The binder, a nanobody, covered a surface of a bacterial tetratricopeptide repeat protein built from several helices, a loop and the edge of a few strands. All structures here were modeled, so every effect on binding is a prediction and not a measurement.

Target sequence: MSSNEDAIMHLNWARQAEKEGNFFGARMEYLKCVESWKHAGNEFELEKATKEYEAFVRRDPIFEKLLSALLPIIQANPGILQSDIAKRAESMDWATLYSYNRPIAREDIYYALCFTDKFGRITRTKKGRSYELRIAG

Starting nanobody: EVQLVESGGGLVQPGGSLRLSCAASGFTISDYDISWVRQAPGKGLEWVSYISGGSGSTNYADSVKGRFTISRDNSKNTLYLQMNSLRAEDTASYYCARLEVDDTPRYVWGQGTLVTVSS

The two are predicted to dock like this:
């Protein structure tokens, strides 16, 4: 197992994918870099990779697009379940997300909500098998 | 334990067909969005196709649209990728991947299955 080599390789591929406008690929590669450092048990590199992933999230066009659509729903419905907002979003017309026209999936919604919470714009409070969502205060 | 095991790869000539399988255990595949992604030699990951957990809606990258078909068999807890009209540029390791969302998103994926398209 070459977790260190895997982490470095994924980071290089993430940066290249981003340059090429392949933001879905970049998202996956940044995440695999983080997972590889976590598996290696290298806390210093894990923290660096996590911060680089968070910086990418802020640059990811899907993040801002989803956030602008999802925040008003959460504001109008404090305590809405993450599962319910993901279900609503599946029925919305998102015609194009990236240059390759991938439609919104629930994974994109969960990605956006997780980082909006992490960035302090909302709170996610576990409720059963889902999360209650509120605008942060 | 959540596992994904890909199979069905091999050597095929241009214009040929292959069907890949992704056997899931430890979870019900119809409850999750699952993607096929691929990695060509010396290159990074490329998204290929996905099937949604709820509706079973499918979608494809432009590079494979019309040639590849994603499907699932819930009774076998198995995802498939039917690949037709294969081209040299389809040569890659193919993985099925499921996003896990808890505190920080991560992917669960298998070991991959190699597809080589060569004359």
């Amino acid at each position: 197992m070459s977790s260190n080599e895997d982490a470095i390789m994924h980071l290089n591929w993430a940066r290249q994918a981003e340059k090429e406008g392949n933001f879905f690929g970049a998202r996956m590669e940044y995440l695999k870099c983080v997972e590889s450092w976590k598996h290696a048990g290298n806390e210093f590199e894990l923290e660096k990779a996590t911060k680089e992933y968070e910086a990418f999230v802020r640059r990811d066009p899907i993040f801002e697009k989803l956030l602008s659509a999802l925040l008003p729903i959460i504001q109008a419905n404090p305590g809405i379940l993450q599962s319910d907002i993901a279900k609503r979003a599946e029925s919305m017309d998102w015609a194009t997300l990236y240059s390759y026209n991938r439609p919104i999936a629930r994974e994109d919604i969960y990605y956006a909500l997780c980082f909006t919470d992490k960035f302090g714009r909302i709170t996610r409070t576990k409720k059963g098998r889902s999360y209650e969502l509120r605008i942060a205060g | 334990e959540v596992q994904l095991v890909e199979s069905g790869g091999g050597l095929v000539q241009p214009g040929g067909s292959l069907r890949l399988s992704c056997a899931a255990s430890g979870f019900t595949i119809s409850d999750y969005d699952i993607s096929w992604v691929r990695q060509a030699p010396g290159k990074g990951l490329e998204w290929v196709s996905y099937i949604s957990g709820g509706s079973g809606s499918t979608n494809y990258a432009d590079s494979v649209k019309g040639r590849f078909t994603i499907s699932r068999d819930n009774s076998k807890n198995t995802l498939y990728l039917q690949m037709n009209s294969l081209r040299a540029e389809d040569t890659a390791s193919y993985y099925c991947a499921r996003l896990e969302v808890d505190d920080t998103p991560r992917y669960v994926w298998g070991q991959g299955t190699l597809v080589t398209v060569s004359s």

Numbering runs sequentially along each chain, without an antibody numbering scheme. Every substitution was in the binder, and each candidate was built on and compared with the baseline, the best design up to that point.

## Candidate 1

Aspartate 103 to glutamine changed a CDR3 residue that grazed target Cys114, Arg124 and Tyr131. The substitution left predicted affinity about the same, and the baseline stood. Glutamine only brushed Cys114 and Arg124, so the lost charge had probably contributed little.

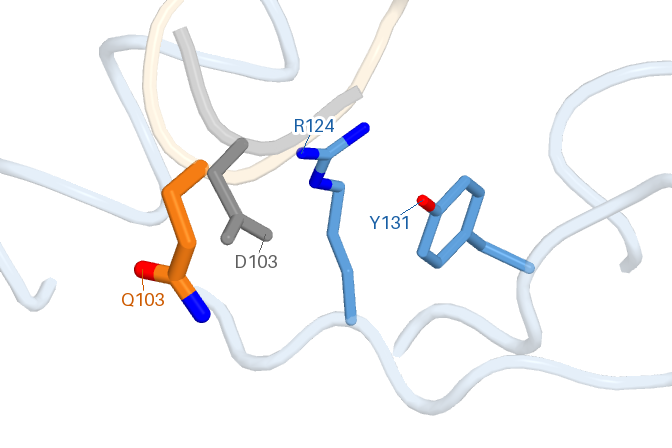
Aspartate 103 to glutamine near target Arg124 and Tyr131, with the old side chain gray, the new one orange and target residues blue. Throughout, dashed lines are the polar contacts of just the one model drawn; only those that persist from model to model count as bonds in the text.

## Candidate 2

Serine 35 to lysine lengthened a CDR1 residue in faint contact with target Glu107. There was reason to expect neither stronger nor weaker binding, so it was not kept. Lysine leaned on target Phe24 and formed a salt bridge with Glu107, gains perhaps offset by the cost of burying a charge.

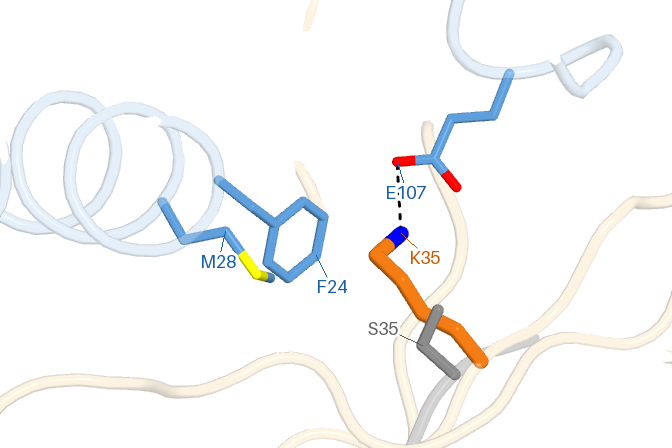
Serine 35 to lysine, with target Phe24, Met28 and Glu107.

## Candidate 3

Serine 35 to aspartate came with valine 101 to arginine in CDR3. The serine had skimmed target Glu107, and the valine had rested on target Tyr110. This binder outperformed the baseline in the predictions and replaced it.

Asp35 formed a salt bridge with target Arg102, despite lying near the like-charged Glu107. Arg101 kept the Tyr110 contact, and binder Tyr107 gained a hydrogen bond to target Arg27. The salt bridge was a plausible cause, but neither substitution was tested alone.

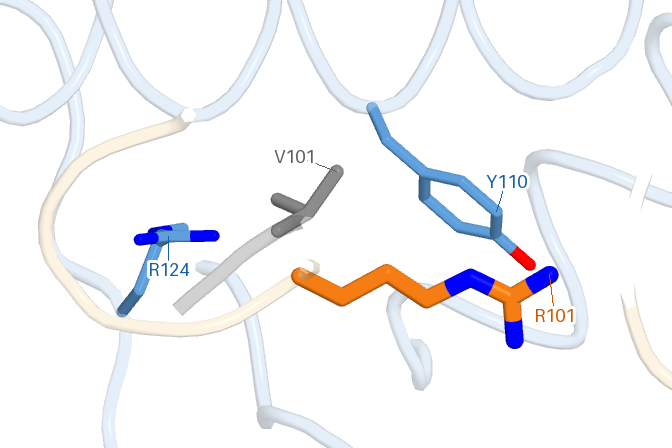
Valine 101 to arginine, with target Tyr110 and Arg124.

## Candidate 4

Serine 52 to glycine in CDR2 was paired with tyrosine 107 to asparagine in CDR3. The serine had hardly reached target Glu90, whereas the tyrosine lay against target Phe24, Met28, Leu31 and Glu107 and hydrogen-bonded to Arg27 and Glu107. Per the model, the pair probably lowered affinity sharply, and it was dropped.

Gly52 made no lasting contact, and Asn107 made just a backbone hydrogen bond to target Glu35. Losing the ring's contacts may have hurt in this pose, though glycine could also have loosened CDR2.

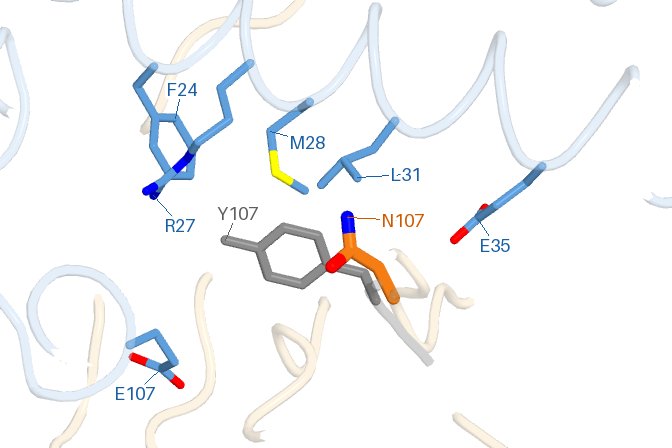
Tyrosine 107 to asparagine, with target Phe24, Arg27, Met28, Leu31, Glu35 and Glu107.

## Candidate 5

Aspartate 35 to serine accompanied tyrosine 50 to tryptophan in CDR2. The aspartate had paired with target Arg102, while the tyrosine covered target Arg102, Pro103 and Ala105 and hydrogen-bonded to the Ile104 backbone. The predicted outcome against the baseline was a loss, so neither was kept.

The salt bridge vanished, and tryptophan retained only Ala105. Both changes thinned the hold on the target's loop, and either could have been responsible.

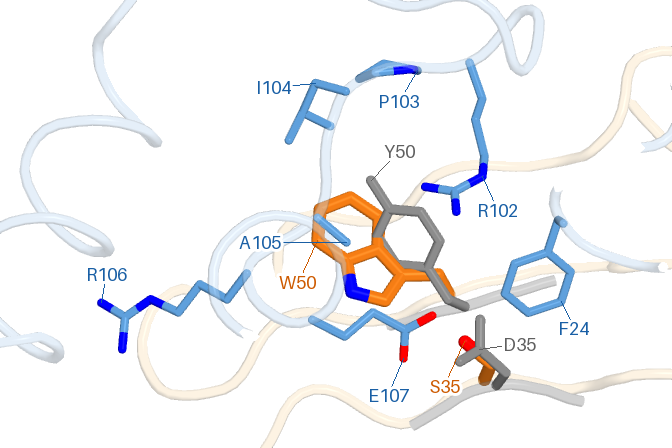
Tyrosine 50 to tryptophan and aspartate 35 to serine, with target Phe24 and the stretch from Arg102 to Glu107.

## Candidate 6

Arginine 101 to aspartate reversed the charge of a residue resting on target Tyr110. Modeled affinity was essentially unaltered, and arginine stayed. Asp101 found no stable partner, and binder Tyr107 lost its hydrogen bonds, but binder Asp33 gained a salt bridge to target Arg106. These shifts may have cancelled, and arginine appeared dispensable here.

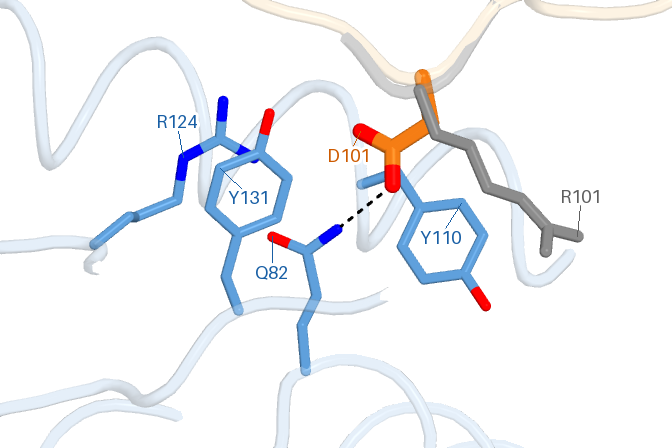
Arginine 101 to aspartate, with target Gln82, Tyr110, Arg124 and Tyr131.

## Candidate 7

Tyrosine 50 to serine was combined with glycine 54 to arginine, both in CDR2. The tyrosine had spanned the target loop from Arg102 to Ala105, and the glycine had grazed target Arg106. There was reason to expect much weaker binding, and the pair was discarded.

Ser50 lost hold of the loop. Arg54 formed a salt bridge with target Glu90 but sat near the positive Lys87 and Arg106. Lost packing, repulsion or both could explain the drop.

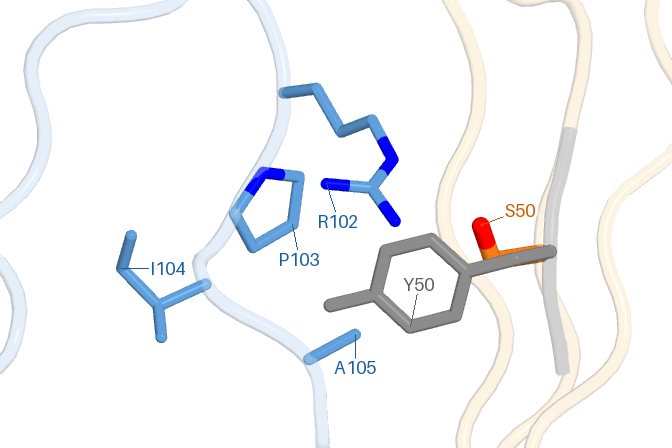
Tyrosine 50 to serine, with target Arg102, Pro103, Ile104 and Ala105.

## Candidate 8

Aspartate 33 to asparagine neutralized a CDR1 residue that hydrogen-bonded to the backbone of target Arg106 and Glu107, close to the negative charges of Glu90 and Glu107. This binder fell far below the baseline in predicted binding and was set aside.

Asparagine still contacted and hydrogen-bonded to Glu107, but both backbone bonds disappeared, as did binder Tyr50's bond to target Ile104. A carboxylate suits the exposed backbone NH groups at the start of a helix, which likely outweighed the nearby repulsion.

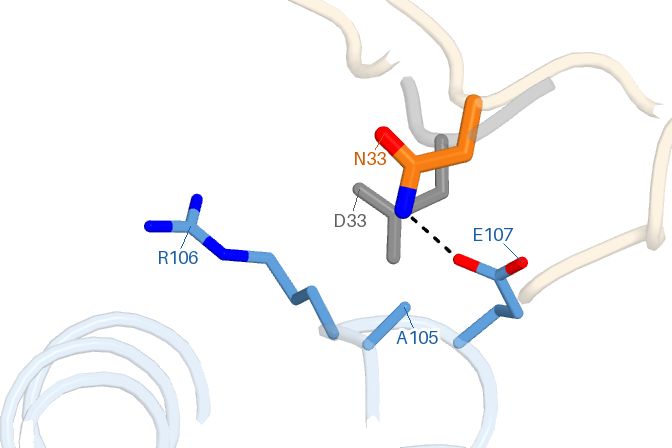
Aspartate 33 to asparagine, with target Ala105, Arg106 and Glu107.

## Candidate 9

Proline 105 to alanine altered a CDR3 residue nestled against target Cys114 and Phe115. Per the model, it probably boosted affinity, and it joined the baseline.

Alanine kept both contacts and added a backbone hydrogen bond to target Tyr53, while binder Asp103 gained one to target Lys118. Removing proline frees a backbone NH and relaxes the chain, which may have let CDR3 settle better.

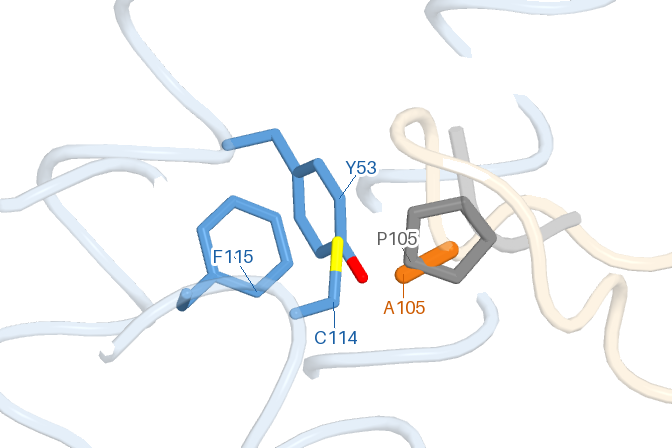
Proline 105 to alanine, with target Tyr53, Cys114 and Phe115.

## Candidate 10

Aspartate 102 to glutamine and alanine 105 to valine both fell in CDR3. The aspartate had a backbone hydrogen bond to target Arg124, and the alanine touched target Tyr53, Cys114 and Phe115. The computed outcome was a loss, leaving the baseline in place.

Gln102 merely brushed Arg124 and Tyr131, and Val105 packed only against Tyr53. Backbone bonds to Arg124, Tyr53 and Lys118 all went, suggesting that one or both substitutions displaced the loop.

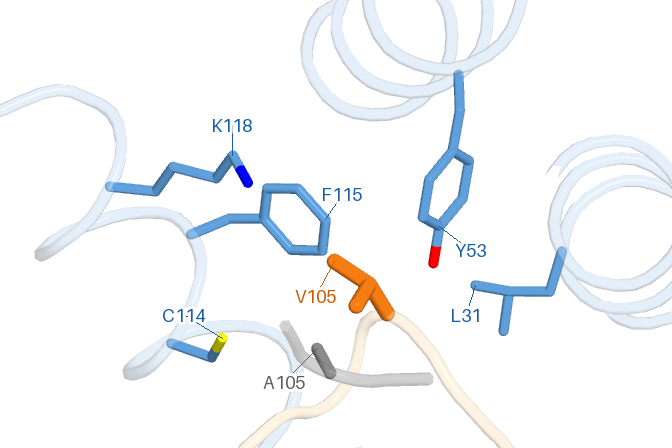
Alanine 105 to valine, with target Leu31, Tyr53, Cys114, Phe115 and Lys118.

## Candidate 11

Tyrosine 107 to isoleucine replaced a ring that touched target Met28 and Leu31 and hydrogen-bonded to Arg27 and Glu107. The substitution decreased predicted affinity and was not retained. Isoleucine preserved the Met28 and Leu31 packing but could not make the polar bonds, which apparently mattered in this pose.

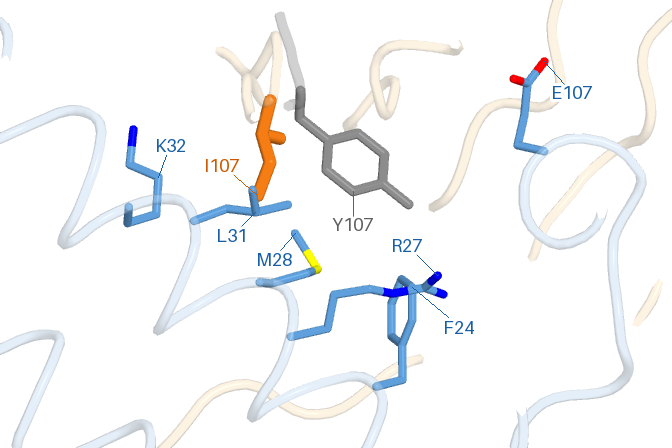
Tyrosine 107 to isoleucine, with target Phe24, Arg27, Met28, Leu31, Lys32 and Glu107.

## Candidate 12

Asparagine 59 to aspartate in CDR2 came with arginine 101 to tyrosine. The old residues had rested on target Pro103 and Tyr110 respectively, with the arginine also near the positive Arg106 and Arg129. Weaker binding was expected, so the baseline held.

Both new residues kept their packing partners, leaving no obvious local explanation. Elsewhere, binder Tyr50 and Asp103 lost their hydrogen bonds to target Ile104 and Lys118.

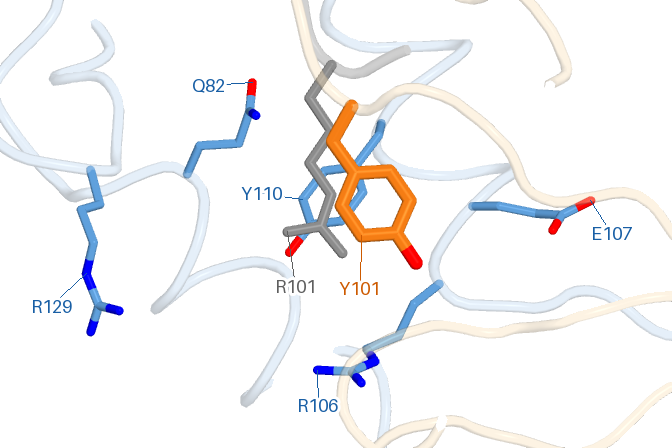
Arginine 101 to tyrosine, with target Gln82, Arg106, Glu107, Tyr110 and Arg129.

## Candidate 13

Asparagine 59 to histidine was paired with tyrosine 107 to asparagine. Asn59 had touched target Pro103, and Tyr107 had engaged target Arg27, Met28, Leu31 and Glu107. This binder outperformed the baseline in the model and became the new one.

The pose shifted. His59 stayed on Pro103, while Asn107 packed against Leu31 and hydrogen-bonded to its backbone. Framework residues Leu45, Trp47 and Tyr95 gained contacts with target His10, Met28 and Lys32 respectively. Since Asn107 also featured in candidate 4, its value seemed to depend on the surrounding sequence and pose, and neither substitution could take sole credit.

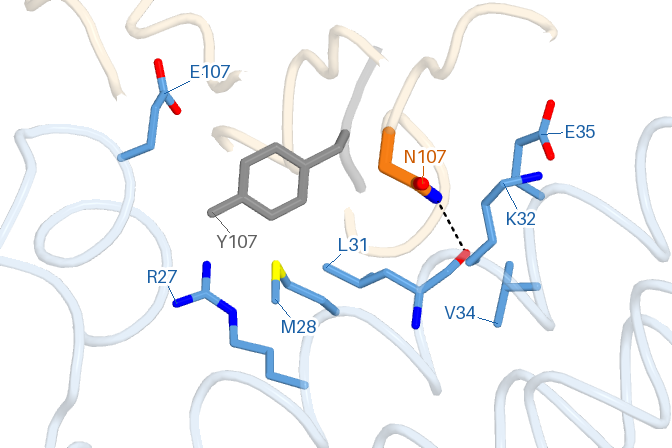
Tyrosine 107 to asparagine, with target Arg27, Met28, Leu31, Lys32, Val34, Glu35 and Glu107.

## Candidate 14

Leucine 99 to tyrosine and alanine 105 to glutamine enlarged two CDR3 residues. The leucine had sat against target Phe24 and Leu31, while the alanine no longer had a consistent partner. Per the model, affinity probably fell steeply, and both were rejected.

Gln105 reached target Cys114 and Phe115, but Tyr99 traded its hydrophobic partners for Glu107, and framework contacts with target His10 and Met28 were lost. The extra bulk may have unseated the shifted pose.

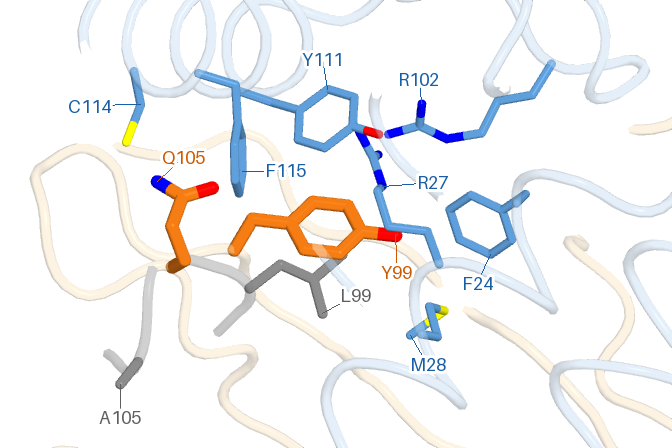
Leucine 99 to tyrosine and alanine 105 to glutamine, with target residues including Phe24, Met28, Cys114 and Phe115.

## Candidate 15

Glutamate 100 to lysine accompanied aspartate 102 to methionine in CDR3. The glutamate had lightly touched target Leu31, Tyr53, Glu107 and Tyr111, and the aspartate had skimmed Gln82, Cys114, Arg124 and Tyr131. The predicted outcome was a loss, and the baseline remained.

Lys100 formed a salt bridge with Glu107, and Met102 packed against Cys114 and Phe115. However, binder Leu99 left target Phe24 and binder Arg101 left Tyr110, so the new contacts may have cost more useful ones.

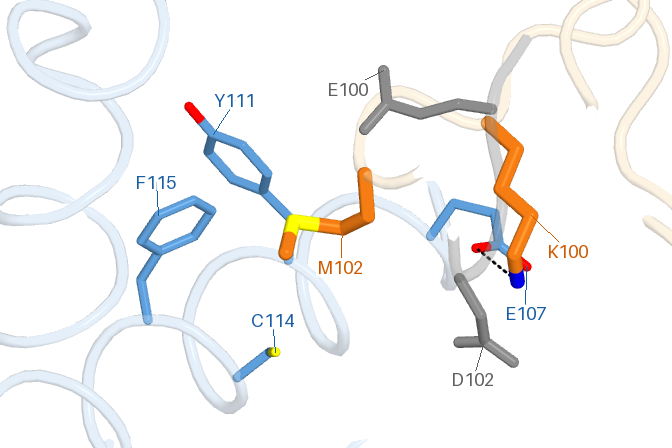
Aspartate 102 to methionine and glutamate 100 to lysine, with the old binder laid onto the new pose beside target Glu107, Tyr111, Cys114 and Phe115.

## The resulting design

Candidate 13 was the best overall, with far better predicted binding than the start and a confidently modeled interface. It carried serine 35 to aspartate, asparagine 59 to histidine, valine 101 to arginine, proline 105 to alanine and tyrosine 107 to asparagine.

Final nanobody: EVQLVESGGGLVQPGGSLRLSCAASGFTISDYDIDWVRQAPGKGLEWVSYISGGSGSTHYADSVKGRFTISRDNSKNTLYLQMNSLRAEDTASYYCARLERDDTARNVWGQGTLVTVSS

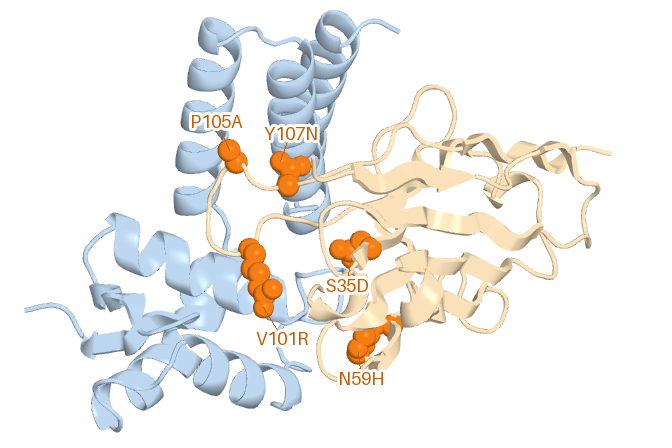
The final complex, with the target pale blue, the binder pale orange and side chains that differ from the start as orange spheres.

## What the target wanted

The predictions favored a close fit to the target stretch from Arg102 to Glu107. Binder Asp33 against its backbone had the clearest support, alongside an acidic residue at 35 facing Arg102 and a tyrosine at 50 lying across the loop. On the hydrophobic patch of target Phe24, Met28 and Leu31, the favored design used binder Leu99 and framework Val37, Leu45, Trp47 and Trp109.

Alanine was preferred to proline at binder position 105, and position 101 tolerated either charge. Position 107 depended on context, with tyrosine suiting the earlier pose and asparagine, together with His59, the shifted one.

The predictions argued against neutralizing Asp33 and, less directly, against replacing Tyr50 or adding bulk at 99 and 105. They also gave no reason to add a lysine simply to pair with target Glu107, since neither candidate that did so came out ahead.